Target, the probable GTP-binding protein EngB from an unclassified Bacillota bacterium: MIDFRQAKFLLSANSQKTFLSDRPIVVIIGRSNAGKSTLVNTLCDNKKLMKVSKEAGRTRLLNYLDIQDKYYLVDAPGYGYAGALNFIDMLAEFFSCVKGKIKAVYLLLDPRRKLQEDDFDLFEMISSYKLNMKIVFSKMDKLNSSERKVAEKVRNTTFSKNEVFYVSSLTKMGIEELRKDIAKSFIA

Starting design, a 63-residue minibinder: MVKIEVVLFDGGNFPFARITVTEDGVTKTYYAFQDVDGKLAIYDLETGEYTTSDELFEFIVNN

The site on EngB includes a helix bearing Glu117, Phe120, Phe123, Glu124 and Ser127, a strand bearing Met133, and a second helical stretch from Thr157 to Phe159. Loops around them supply Lys114 to Gln116, Lys130 to Asn132 and Ser160 to Asn162. The binder meets this surface with its strands and loops. Throughout, residues numbered above 100 are the target's, and the rest are the binder's.

All structures and effects on binding here are computed estimates, and none has been measured.

## Step 1: A41S

Predicted binding is improved. In the binder's fourth strand, serine adds a hydroxyl but rests against the target's Thr157 just as alanine does. The gains lie elsewhere: Gly11's backbone hydrogen bonds to Ser127, and Asn13 to Asn132, while Leu45's backbone lets go of Lys114. The benefit may therefore be indirect. A41S becomes the running best.

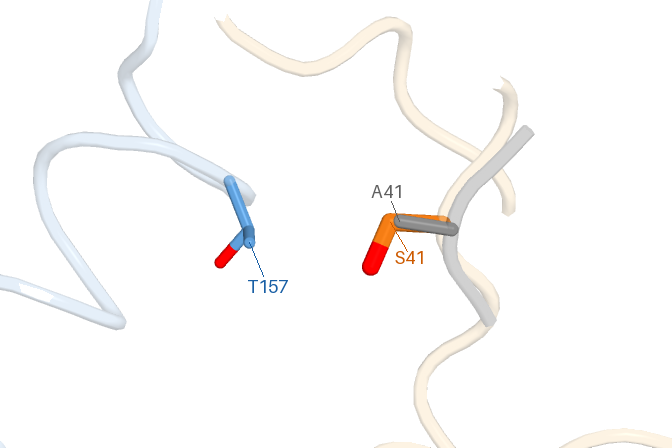
A41S beside Thr157, with the old side chain gray, the new one orange and the target's residues blue. In every panel, a dashed line is a polar contact in that particular model; the text counts only contacts that most of the models share.

## Step 2: R18K/D35N

Computed binding goes down sharply. In the second strand, Arg18 forms a salt bridge with the target's Glu124, whereas lysine pairs with Glu117. Loop residue Asp35 lies against Thr157, which the neutral asparagine only grazes. Either mutation could be responsible, and neither is kept.

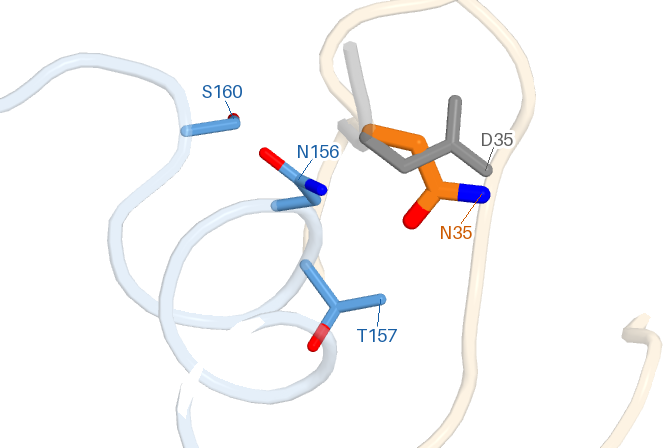
D35N with the target's Asn156, Thr157 and Ser160.

## Step 3: Y50H

Predicted binding is greatly reduced. Histidine preserves the hydrogen bonds that Tyr50, in the fifth strand, makes to the target's Thr157 and Thr158, but loses its contact with Lys153. Gly11 and Asn13 also give up their bonds to Ser127 and Asn132. The larger ring may matter for seating the binder, so tyrosine stays.

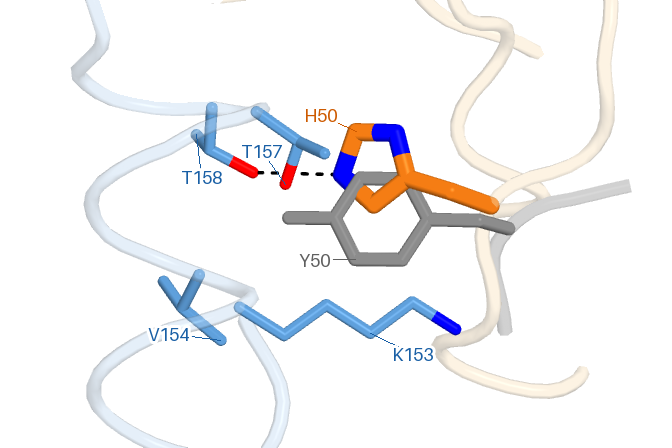
Y50H with the target's Lys153, Val154, Thr157 and Thr158.

## Step 4: V36K

Computed binding goes down. Loop residue Val36 touches the target's Asn156 and Ser160, sharing a backbone-to-backbone hydrogen bond with Asn156. With the long, charged lysine, the binder shifts and this position holds only Ser160. Compact valine seems to fit the loop better here and is retained.

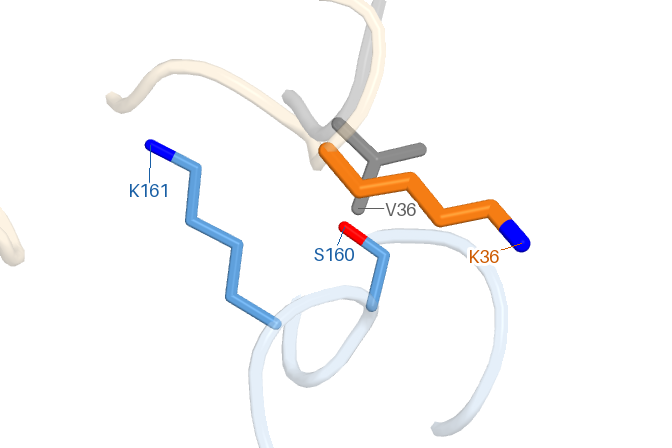
V36K near the target's Ser160 and Lys161, with the old binder laid onto the new pose.

## Step 5: N13D/Y43L

This pair leaves predicted binding much reduced. Asn13 hydrogen bonds from its loop to the target's Asn132, Met133 and Asn162, while aspartate, whose side chain cannot donate such bonds, just brushes Ser127. In the fourth strand, leucine keeps Tyr43's contact with Phe120 but loses Leu115. Both losses are plausible causes, and the pair is dropped.

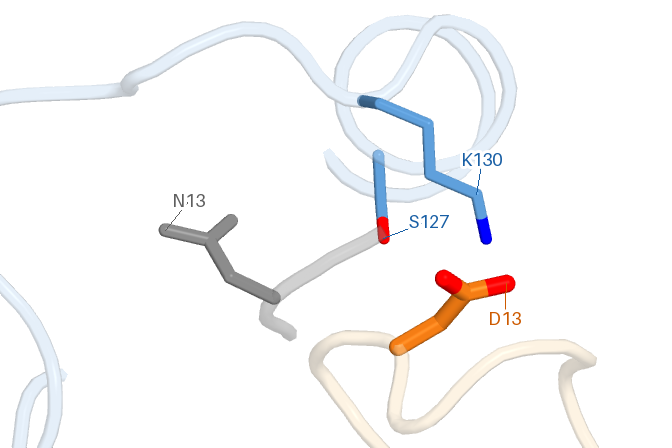
N13D near the target's Ser127 and Lys130, with the old binder laid onto the new pose.

## Step 6: F9T/F14Q

Computed binding goes down a long way. Phe14 reaches from its loop into a largely hydrophobic patch formed by the target's Phe123, Met133, Thr158 and Phe159. Polar glutamine leaves it for Ser160 and Lys161. In the first strand, threonine loses Phe9's contact with Glu124. Vacating the patch looks costly, though the two effects cannot be separated. Both phenylalanines stay.

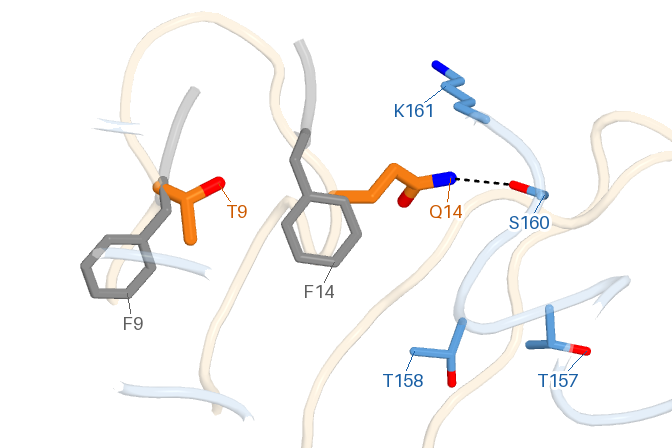
F9T/F14Q with the target's Thr157, Thr158, Ser160 and Lys161, the old binder laid onto the new pose.

## Step 7: F16Y/D35N

Predicted binding is reduced. Phe16, in the second strand, sits against the target's Phe123 and Glu124, but tyrosine finds no lasting contact, perhaps because its hydroxyl fits poorly there. Asn35 again only skims Thr157 and its neighbours. The running best remains A41S.

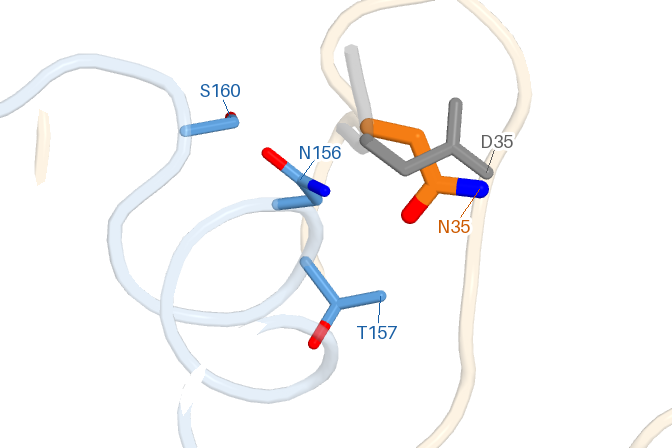
D35N beside the target's Asn156, Thr157 and Ser160.

## Step 8: D35I/E46G

Computed binding goes down steeply. Isoleucine removes Asp35's charge and loses its contact with the target's Thr157. In another loop, glycine keeps Glu46's backbone hydrogen bond to Lys114, but sheds a charge and may add flexibility. Asn13 also loses its bonds to Asn132 and Met133. Neither mutation is carried forward.

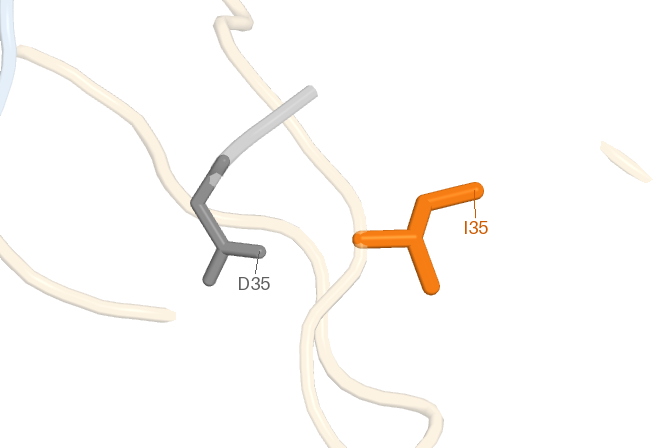
D35I, with the old binder laid onto the new pose and no target residue close enough to draw.

## Step 9: R18F

With this mutation, predicted binding is reduced. Arg18's salt bridge to the target's Glu124 disappears, and phenylalanine makes no consistent contact in its place. The position appears to need a positive charge that can reach this particular glutamate, which would also fit the lysine in step 2. Arginine stays.

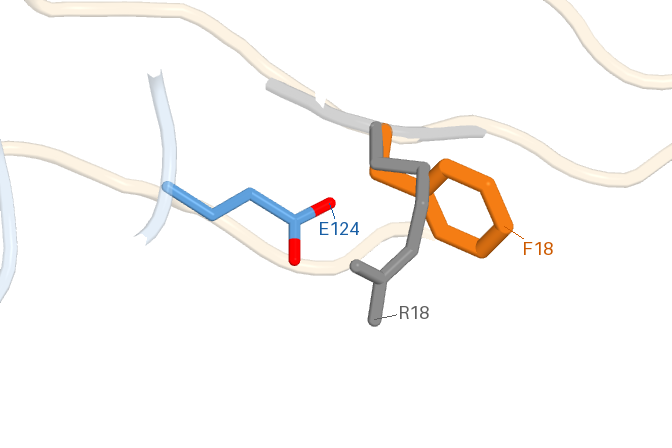
R18F beside the target's Glu124.

## Step 10: D35E/Y43F

Predicted binding is essentially unchanged. Glutamate retains the negative charge at position 35 and touches the target's Thr157 and Ser160. Phenylalanine gives up Tyr43's hydrogen bond to the Leu115 backbone but still covers Leu115 and Phe120. Unless the effects cancel, the ring matters more than its hydroxyl. The running best stays as it is.

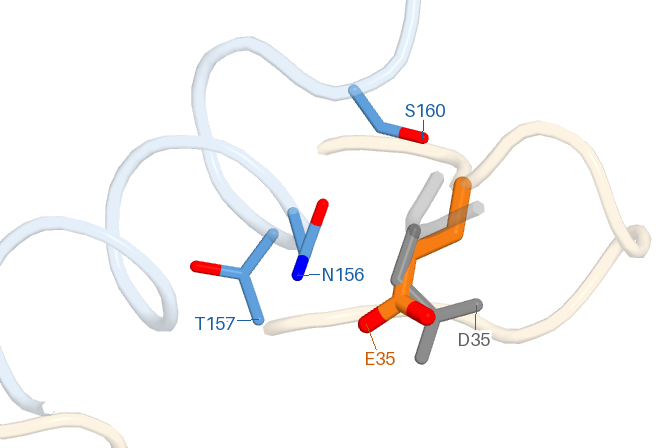
D35E with the target's Asn156, Thr157 and Ser160.

## Step 11: F33P/N62S

Computed binding goes up. In the third strand, Phe33 touches the target's Phe120 and Thr158, while the smaller proline keeps Phe120 alone. Position 62, in the binder's helix, has no stable contact before or after.

Elsewhere, Asp10's backbone bonds to Ser127, Phe16 reaches Phe120 and Tyr31 meets Glu117, while residues 34 to 36 lose contacts. Proline may let the binder settle toward the Phe120 helix, though neither mutation is tested alone. Both join A41S in the running best.

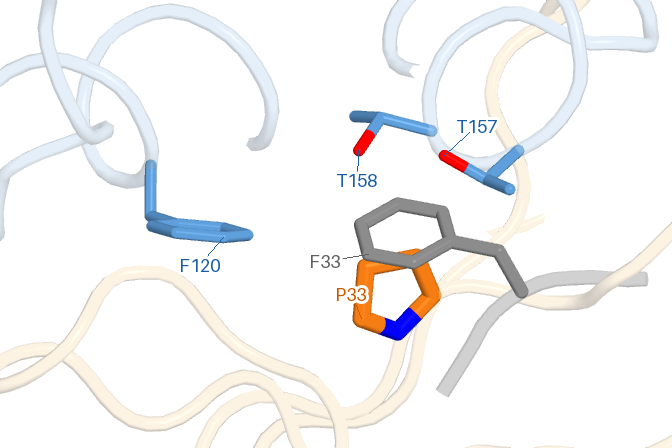
F33P with the target's Phe120, Thr157 and Thr158.

## Step 12: L45N

Predicted binding is strongly reduced. Loop residue Leu45 nestles against the target's Gln116 and Phe120, whereas asparagine only skirts the stretch from Lys114 to Glu117. Pro33 slips off Phe120 too. A polar amide is probably a poor partner for that aromatic ring, and leucine is kept.

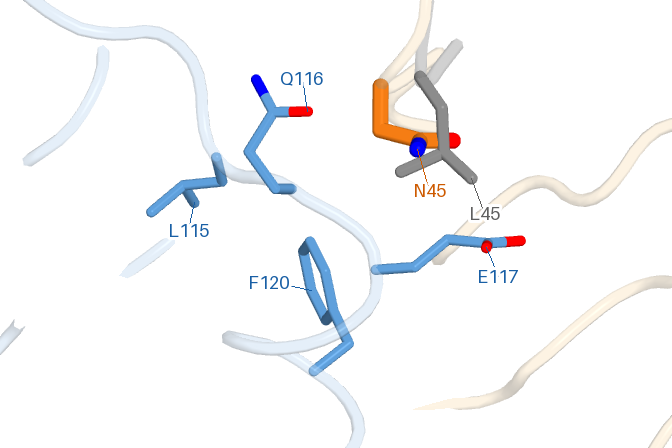
L45N with the target's Leu115, Gln116, Glu117 and Phe120.

## Step 13: G12S/F14E

Computed binding goes down heavily. The variant cannot be placed on the target with confidence, so its contacts are unknown. In the running best, Gly12 lightly touches the target's Ser127, Lys130 and Leu131, and Phe14 fills the hydrophobic patch. Burying a glutamate there would be expensive, and serine may also strain the loop. The pair is discarded.

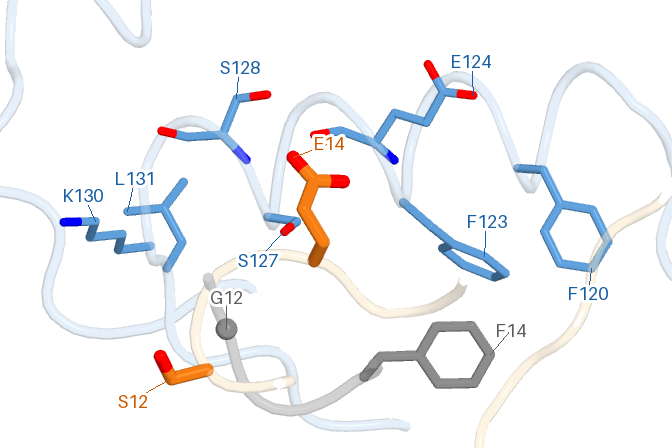
G12S/F14E laid onto the earlier design's pose, with target residues including Phe123, Ser127, Lys130 and Leu131.

## Step 14: T52E

Predicted binding is reduced by a wide margin. Neither threonine nor glutamate at this fifth-strand position holds a contact with the target. Asp10, Phe16 and Tyr31 lose the contacts gained in step 11, but nothing at position 52 explains why. Threonine remains.

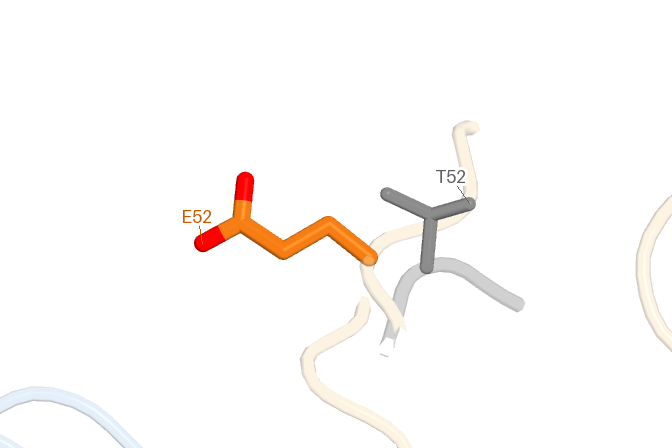
T52E, with the old binder laid onto the new pose and no target residue near enough to show.

## Step 15: Q34E

Computed binding goes down. Loop residue Gln34 hardly touches the target's Lys161, while glutamate forms a salt bridge with it and adds a backbone hydrogen bond to Ser160. These contacts do not account for the decline, although exposed salt bridges often contribute little because water competes for both charges. Glutamine stays.

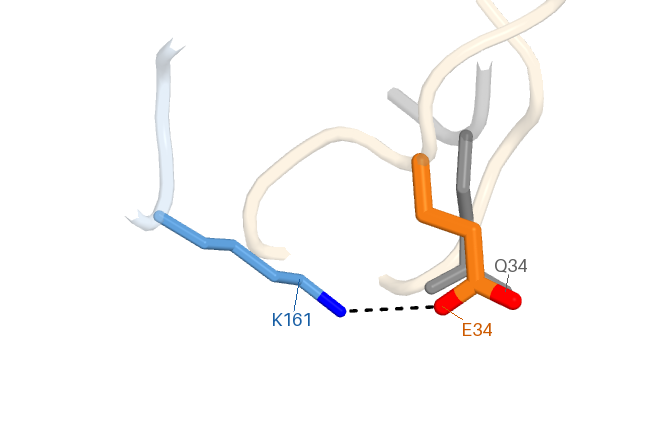
Q34E beside the target's Lys161.

## Step 16: D35N

On its own, this mutation greatly reduces predicted binding. Asp35 now only brushes the target's Ser160 and Lys161, and asparagine brushes Lys161, yet contacts with Glu117, Phe120 and Ser127 are lost elsewhere. Every variant that removes this charge fares worse, while the one with glutamate holds level. The charge may help position the loop near Lys161, so aspartate is retained.

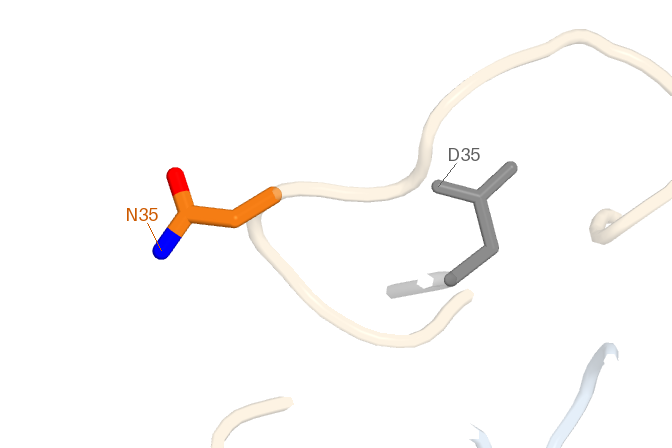
D35N, with the old binder laid onto the new pose and no target residue within drawing range.

## Step 17: Q34E/T47S

Computed binding goes down markedly. Glu34 again pairs with the target's Lys161, and loop position 47 grazes Lys114 as either threonine or serine. Tyr31 loses Glu117 and Pro33 loses Phe120. The fall exceeds that of Q34E alone, suggesting that T47S adds a cost its own contacts do not reveal. Neither is kept.

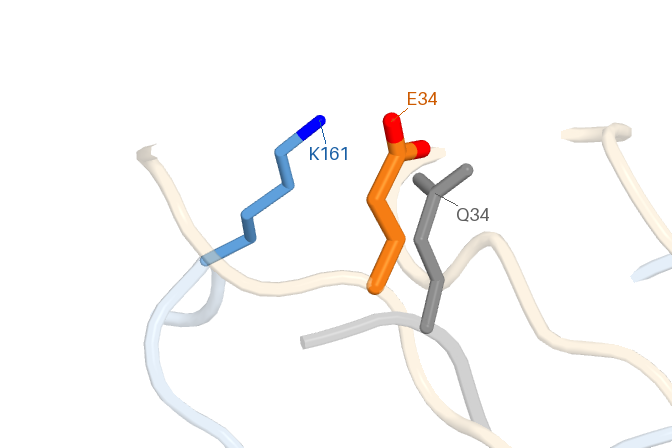
Q34E with the target's Lys161.

## Step 18: F14I/E46A

Predicted binding is much reduced. Isoleucine keeps Phe14's contacts with the target's Phe123, Met133 and Phe159 but misses Thr158. Alanine removes the charge of Glu46, which only just touches Lys114, and bonds to that lysine through its backbone. The patch may need a full aromatic ring, though E46A could share the blame. The running best stands.

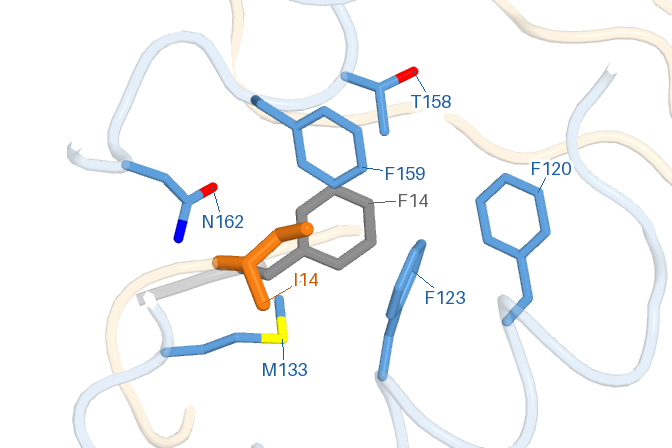
F14I with the target's Phe120, Phe123, Met133, Thr158, Phe159 and Asn162.

## What this target wants

The best design overall is F33P/A41S/N62S, with a confidently modelled interface and predicted binding greatly improved over the start.

Final design: MVKIEVVLFDGGNFPFARITVTEDGVTKTYYAPQDVDGKLSIYDLETGEYTTSDELFEFIVSN

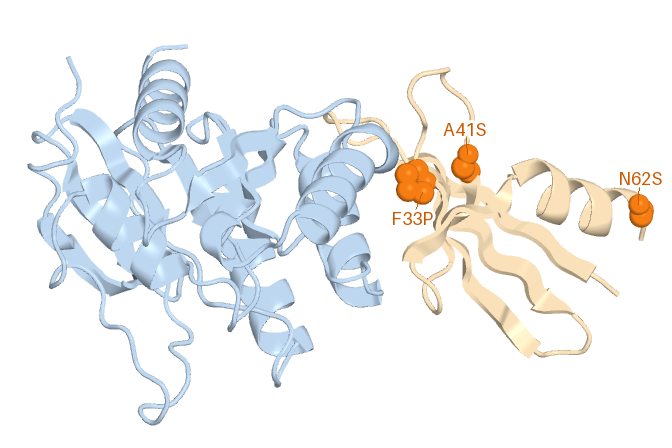
The final complex, with the target pale blue, the binder pale orange and the side chains that differ from the start as orange spheres.

The predictions favor nonpolar cover for two areas of the target. The binder's Phe14 fills the patch around Phe123, Met133 and Phe159, while Phe16, Tyr31, Pro33, an aromatic ring at 43 and Leu45 gather around Phe120. The evidence is most direct for Leu45, since positions 14, 16 and 43 change only alongside other mutations.

Around these areas, the predictions favor specific polar partners: Arg18 for the target's Glu124, Asn13 for Asn132, Met133 and Asn162, Tyr50 for Thr158, and the backbone of residues 10 and 11 for Ser127. They also prefer serine at 41, an acidic residue at 35 and, in the background tested, valine over lysine at 36.

They argue against polar or charged side chains at 14 and 45, neutralizing position 35, and glutamate at 34 or 52. A new salt bridge does not guarantee better predicted binding, and a residue with little or no target contact is not necessarily free to change.